The target is a protein adenylyltransferase, a type of enzyme that attaches AMP to proteins.

Target sequence: MKRNLKDIHNNRYIRMSKTKSHIDIPEKKIAEFCKKWKIREFSLFGSVLREDFHPDSDIDVLVTFSEDAKHTLFDLVHMENELKEIFGREVDIVSRRGIESSRNYIRRNAIINSAEAVYAA

Starting minibinder, 88 residues: MEPKEFIEEIEEDVREEVESGKLPPYISAYFLKNVLKDILRFVEEHDPEKAEKVKEAYAEVFGGMTAEEPEVSAEKIFELFEEIKKAL

The site on the target includes a helix bearing L73, F74, L76, V77 and E80, a strand from V91 to S95, and the stretch that follows, up to R107. Structures and outcomes here are computed rather than measured, with each change in binding reflecting how a structure prediction model rates that variant's interface.

What do the binder replacements L40Y and E68D do, when L40 touches target F74 and E68 bonds to target S95 and R97? The pair scores above the start and becomes the working design. Y40 also reaches target H78, while D68 keeps both bonds. The ring's wider coverage may help, though neither replacement is tested alone.

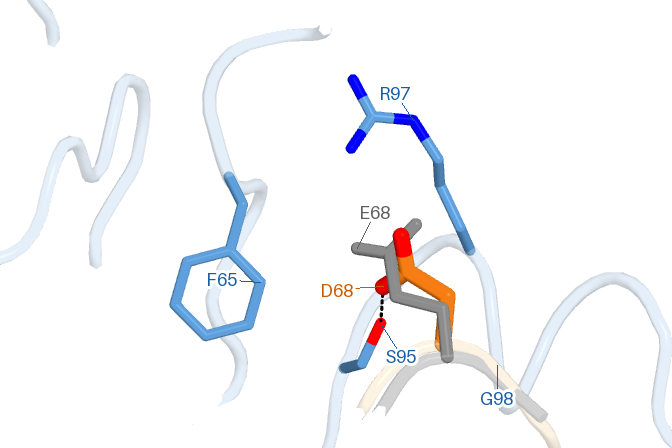
Binder E68D near target S95 and R97, with the old side chain gray, the new one orange and target residues blue. These views use one predicted model apiece and draw its polar contacts as dashes; some don't hold up in repeat predictions, and the text doesn't count them.

Binder K37 pairs with target E80 and E90, Y58 covers target T72 to F74, and P70 meets target S102. How do K37I, Y58Q and P70V fare? They score far below the working design. The model cannot place the binder reliably; losing both a charge and an aromatic ring is a plausible cause.

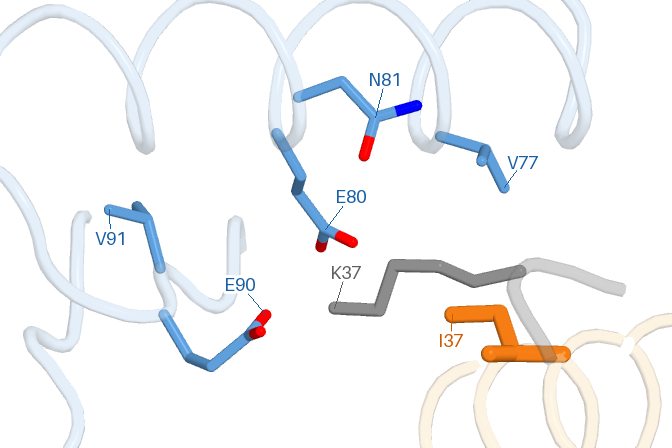
Binder K37I near target V77, E80 and E90.

What about A67I, at a loop alanine that touches target L76 and bonds backbone to backbone with target H71? By the model, it is less likely to bind. Isoleucine adds target F65, T72 and L73, but hydrogen bonds to target I93 and S95 disappear, suggesting that its bulk displaces neighboring contacts.

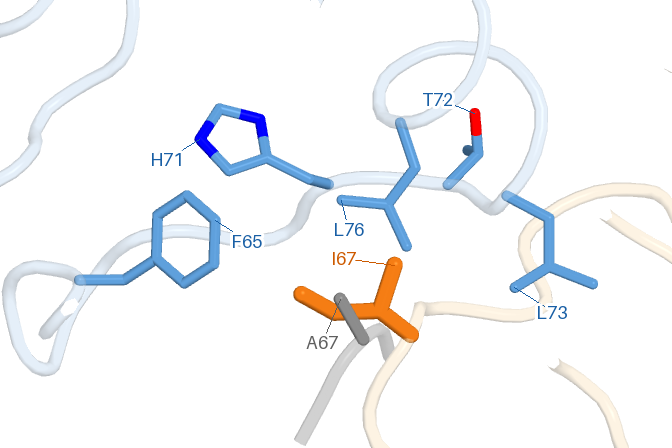
Binder A67I among target F65, H71, L73 and L76.

Binder K33 forms salt bridges with target E80 and D92 and bonds to the I93 backbone, while K55 lies against target F74 and H78. What follows from K33D with K55Y? The variant falls far below the working design. Y55 still touches F74, but D33 loses those bonds and puts an acid beside E80, probably causing repulsion.

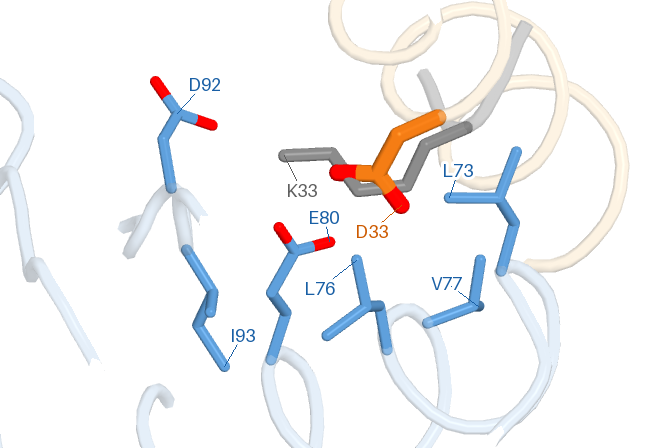
Binder K33D near target E80, D92 and I93.

What if K55I alone replaces that helix 3 lysine beside target F74 and H78? The model finds binding more likely, and this becomes the working design. I55 touches only F74, whose ring may suit a branched hydrocarbon better than a flexible, charged chain.

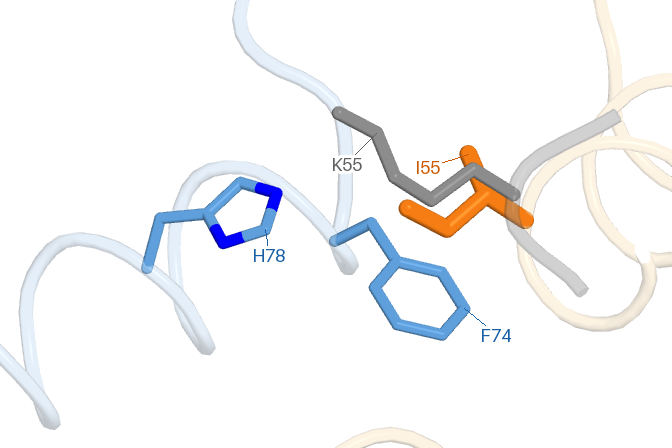
Binder K55I beside target F74 and H78.

Binder K37 now bonds to target E80 and the V91 backbone, and P70 rests against target G98, S101 and S102. Where do K37M and P70L land? Far below the working design, with no dependable bound structure. Methionine cannot make lysine's bonds, and losing proline may loosen the loop.

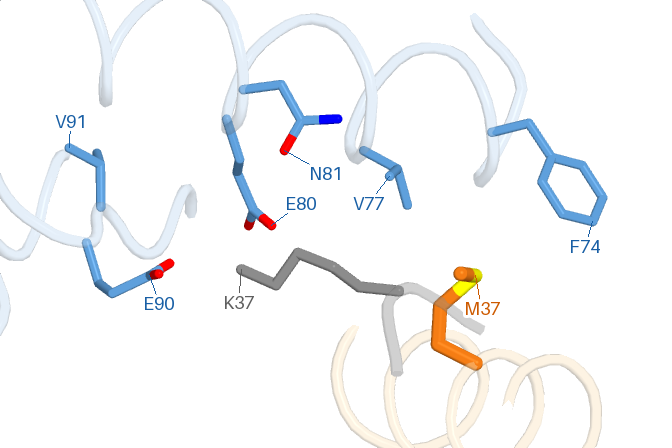
Binder K37M near target V77, E80 and V91.

How does M65F fare, where the loop methionine touches target L73? This round scores far below the working design. F65 still meets L73, while a few contacts elsewhere go, including binder K37's bond to target V91. The contacts do not clearly explain so large a drop.

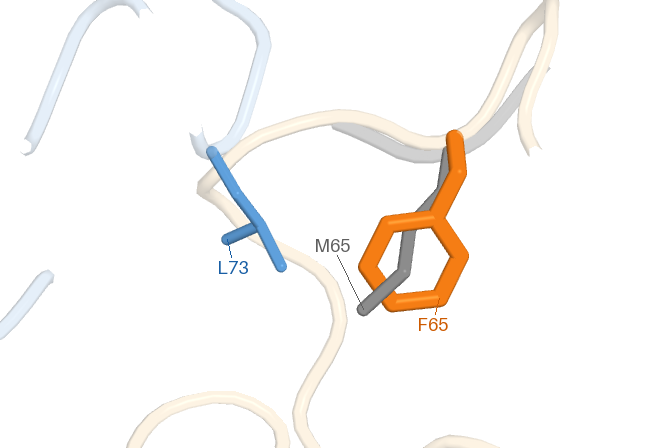
Binder M65F beside target L73.

Binder Y30, on helix 2, lies against target L76, V94 and I99 and bonds to the S95 backbone. What does Y30E do? It makes binding less likely, by the model. E30 gains a salt bridge with target R107, which apparently cannot make up for the lost ring contacts and hydrogen bond.

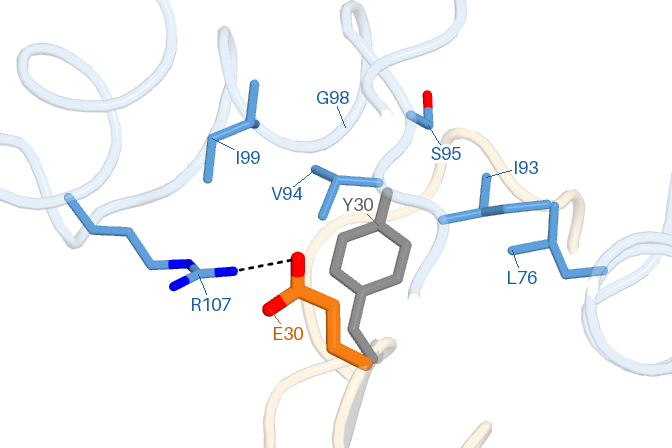
Binder Y30E near target V94, S95, I99 and R107.

What comes of K37R, V54L and E69N, where K37 engages target V77, E80 and V91, V54 touches target F74, and E69 has no lasting partner? Together they score above the working design and are all carried forward. R37 keeps lysine's bonds and also lies along E80, L54 stays on F74, and N69 remains free. A fuller fit may explain the shared gain.

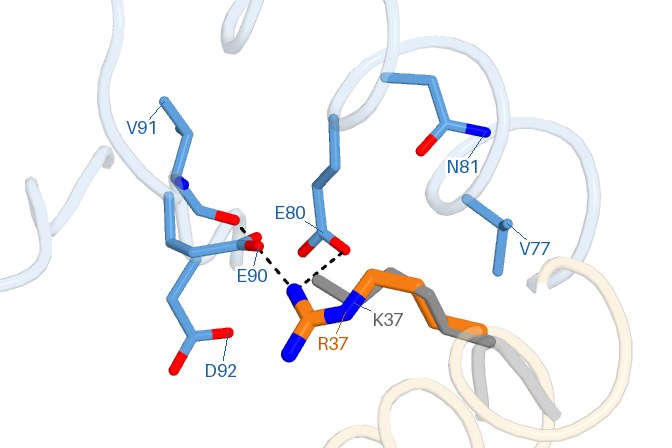
Binder K37R near target V77, E80 and V91.

Binder K33 pairs with target E80 and D92, Y58 covers target L73 and F74, and E71 pairs with target R103. What happens with K33Y, Y58M and E71Q? The model rates binding far less likely and settles on no clear arrangement. Removing salt bridges in separate parts of the site probably contributes.

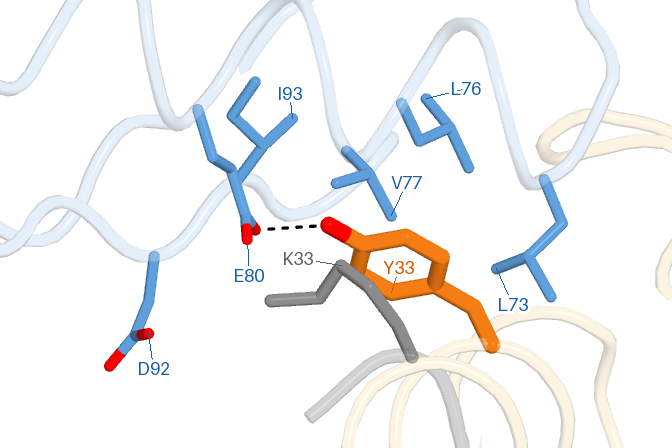
Binder K33Y near target L76, E80 and D92.

How do Y30E, N34H and E60K do, when Y30 covers the patch around target V94, N34 grazes target E80 and D92, and E60 has no regular contact? They score below the working design. H34 bonds to D92, and K60 stays free. E30 pairs with target R107 but abandons the patch and nears negative D92, both likely costs.

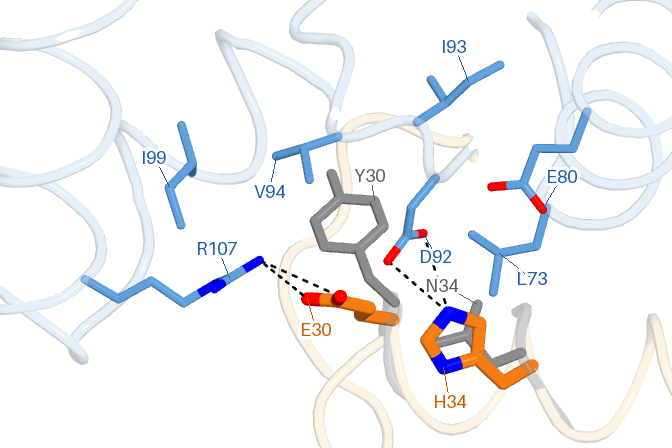
Binder Y30E and N34H near target D92, V94 and R107.

Binder L54 touches target F74, and A67 sits against target H71 and L76. What is the effect of L54K with A67I? Binding is far less likely, by the model, and the binder's placement is uncertain. A charge beside F74 may compound the cost that A67I shows alone.

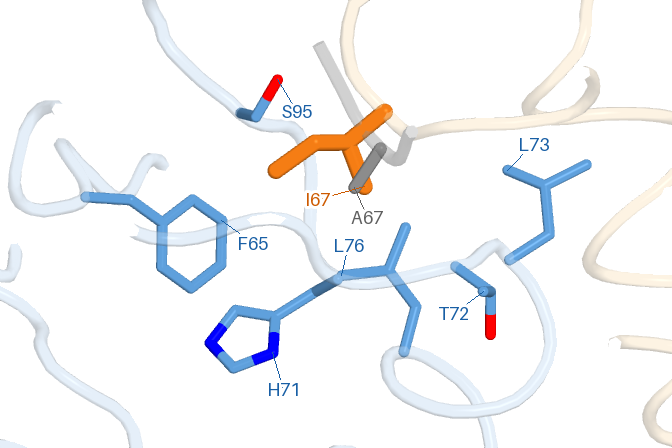
Binder A67I near target H71, L76 and S95.

What about Y26F, Y30E and E60K, given that Y26 leans on target R103, Y30 covers the target's V94 patch, and E60 is unengaged? The variant scores below the working design. F26 only brushes R103, while E30 keeps V94 and pairs with target R107. Losing Y30's other contacts may again be responsible.

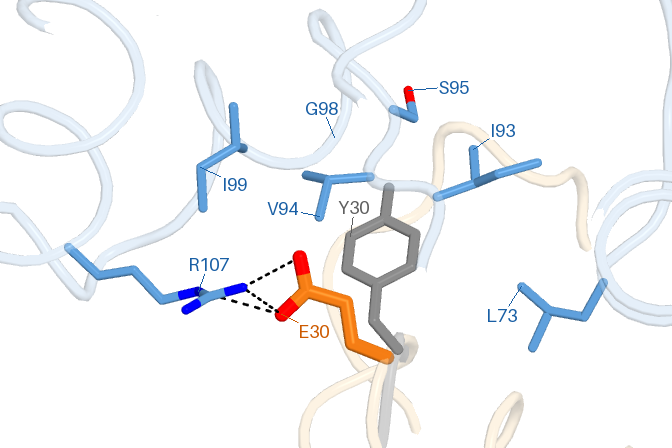
Binder Y30E near target V94, I99 and R107.

Where do Y26L and M65F land, replacing residues that touch target R103 and L73 respectively? About level with the working design, which stays unchanged. L26 hardly reaches R103, and F65 keeps L73. Given its earlier result, M65F seems to depend on the surrounding sequence, for reasons the contacts leave unclear.

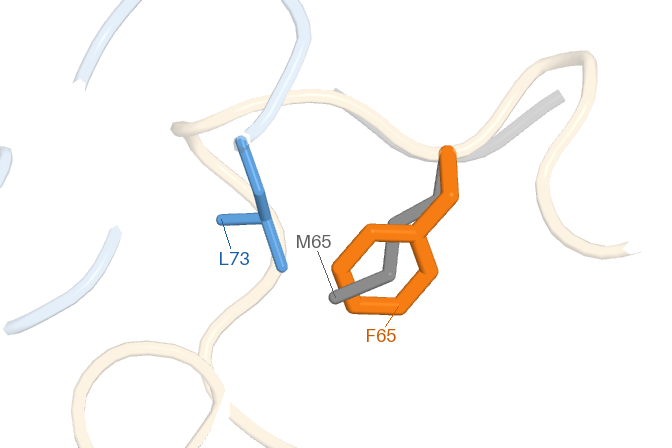
Binder M65F next to target L73.

What happens when Y30E removes the ring from the target's V94 patch and G63P changes a loop glycine with no stable contact? The pair scores below the working design. E30 reaches only target R107 and P63 adds no contact, so the missing tyrosine is again the likely cause.

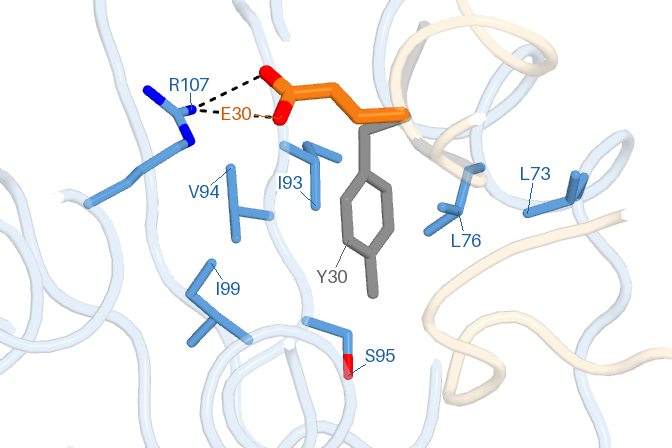
Binder Y30E near target L76, V94 and R107.

Binder Y26 touches target R103, R37 bonds to target E80 and V91, and A67 bonds to target H71. How do Y26F, R37K and A67V fare? They are far less likely to bind, by the model. F26 keeps R103, and K37 trades V91 for target E90. V67 touches more of the target, as isoleucine does, which may mean crowding.

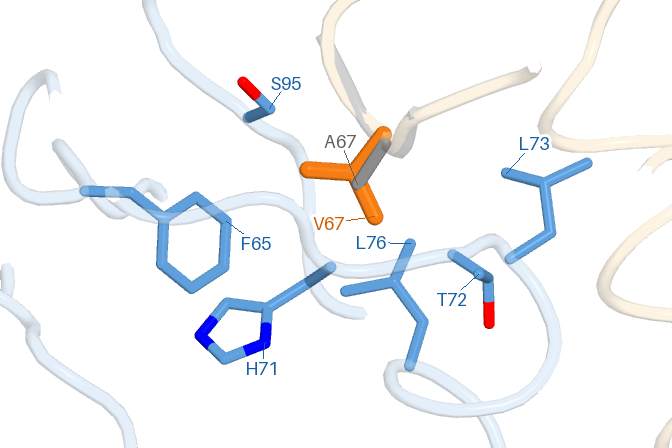
Binder A67V among target F65, H71, L73 and L76.

What follows from Y26F, Y30D and F62M, where the tyrosines meet target R103 and the V94 patch, and F62 has no consistent target contact? This round scores below the working design. F26 skims R103, and M62 stays unengaged. D30 pairs only with target R107, apparently a poor exchange for the ring, as with glutamate.

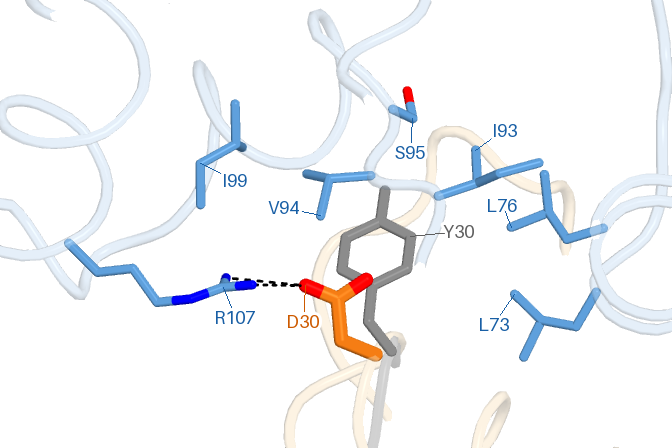
Binder Y30D near target V94, S95 and R107.

What do E9A in helix 1 and A59G in helix 3 do, when neither old residue steadily touches the target? The variant is about as likely to bind, by the model, and is not kept. The new residues make no steady contact either, which probably explains the tie.

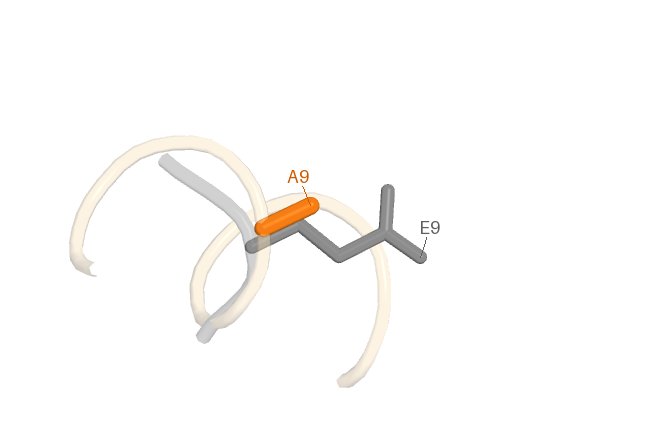
Binder E9A, with no target residue close enough to show.

The best design carries K37R, L40Y, V54L, K55I, E68D and E69N, and scores far above the start with a confidently predicted interface.

Final sequence: MEPKEFIEEIEEDVREEVESGKLPPYISAYFLKNVLRDIYRFVEEHDPEKAEKLIEAYAEVFGGMTADNPEVSAEKIFELFEEIKKAL

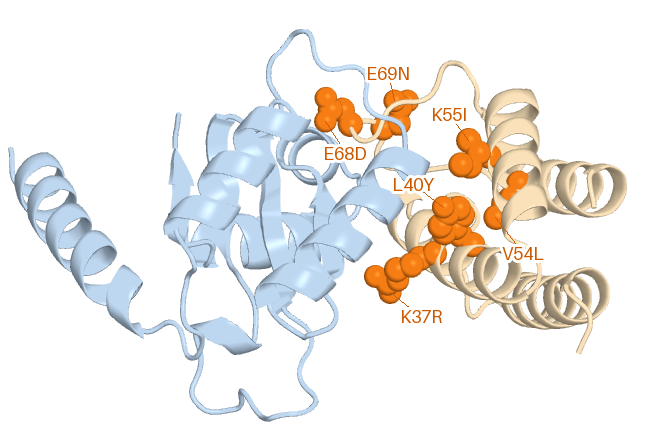
The final complex, with the target pale blue, the binder pale orange and side chains changed from the start as orange spheres.

The predictions favor a binder that covers target L73 and F74 with nonpolar and aromatic side chains, here L32, L36, Y40, L54, I55 and Y58. Beside these, they favor long, positive residues at binder 33 and 37, reaching target E80, D92 and the strand backbone, and tyrosine at binder 30 over target V94. In the binder's loop, the favored pattern is a small A67 against target H71, P70 by target G98, and acids at 68 and 71 facing target R97 and R103. Several of these preferences rest only on contacts or combined replacements.

The predictions argue against acids at binder 30 or 33, uncharged residues at 33 or 37, and lysine at 54, and call for caution with phenylalanine at 65. They also disfavor bulk at binder 67, where more contact comes with lower predicted binding.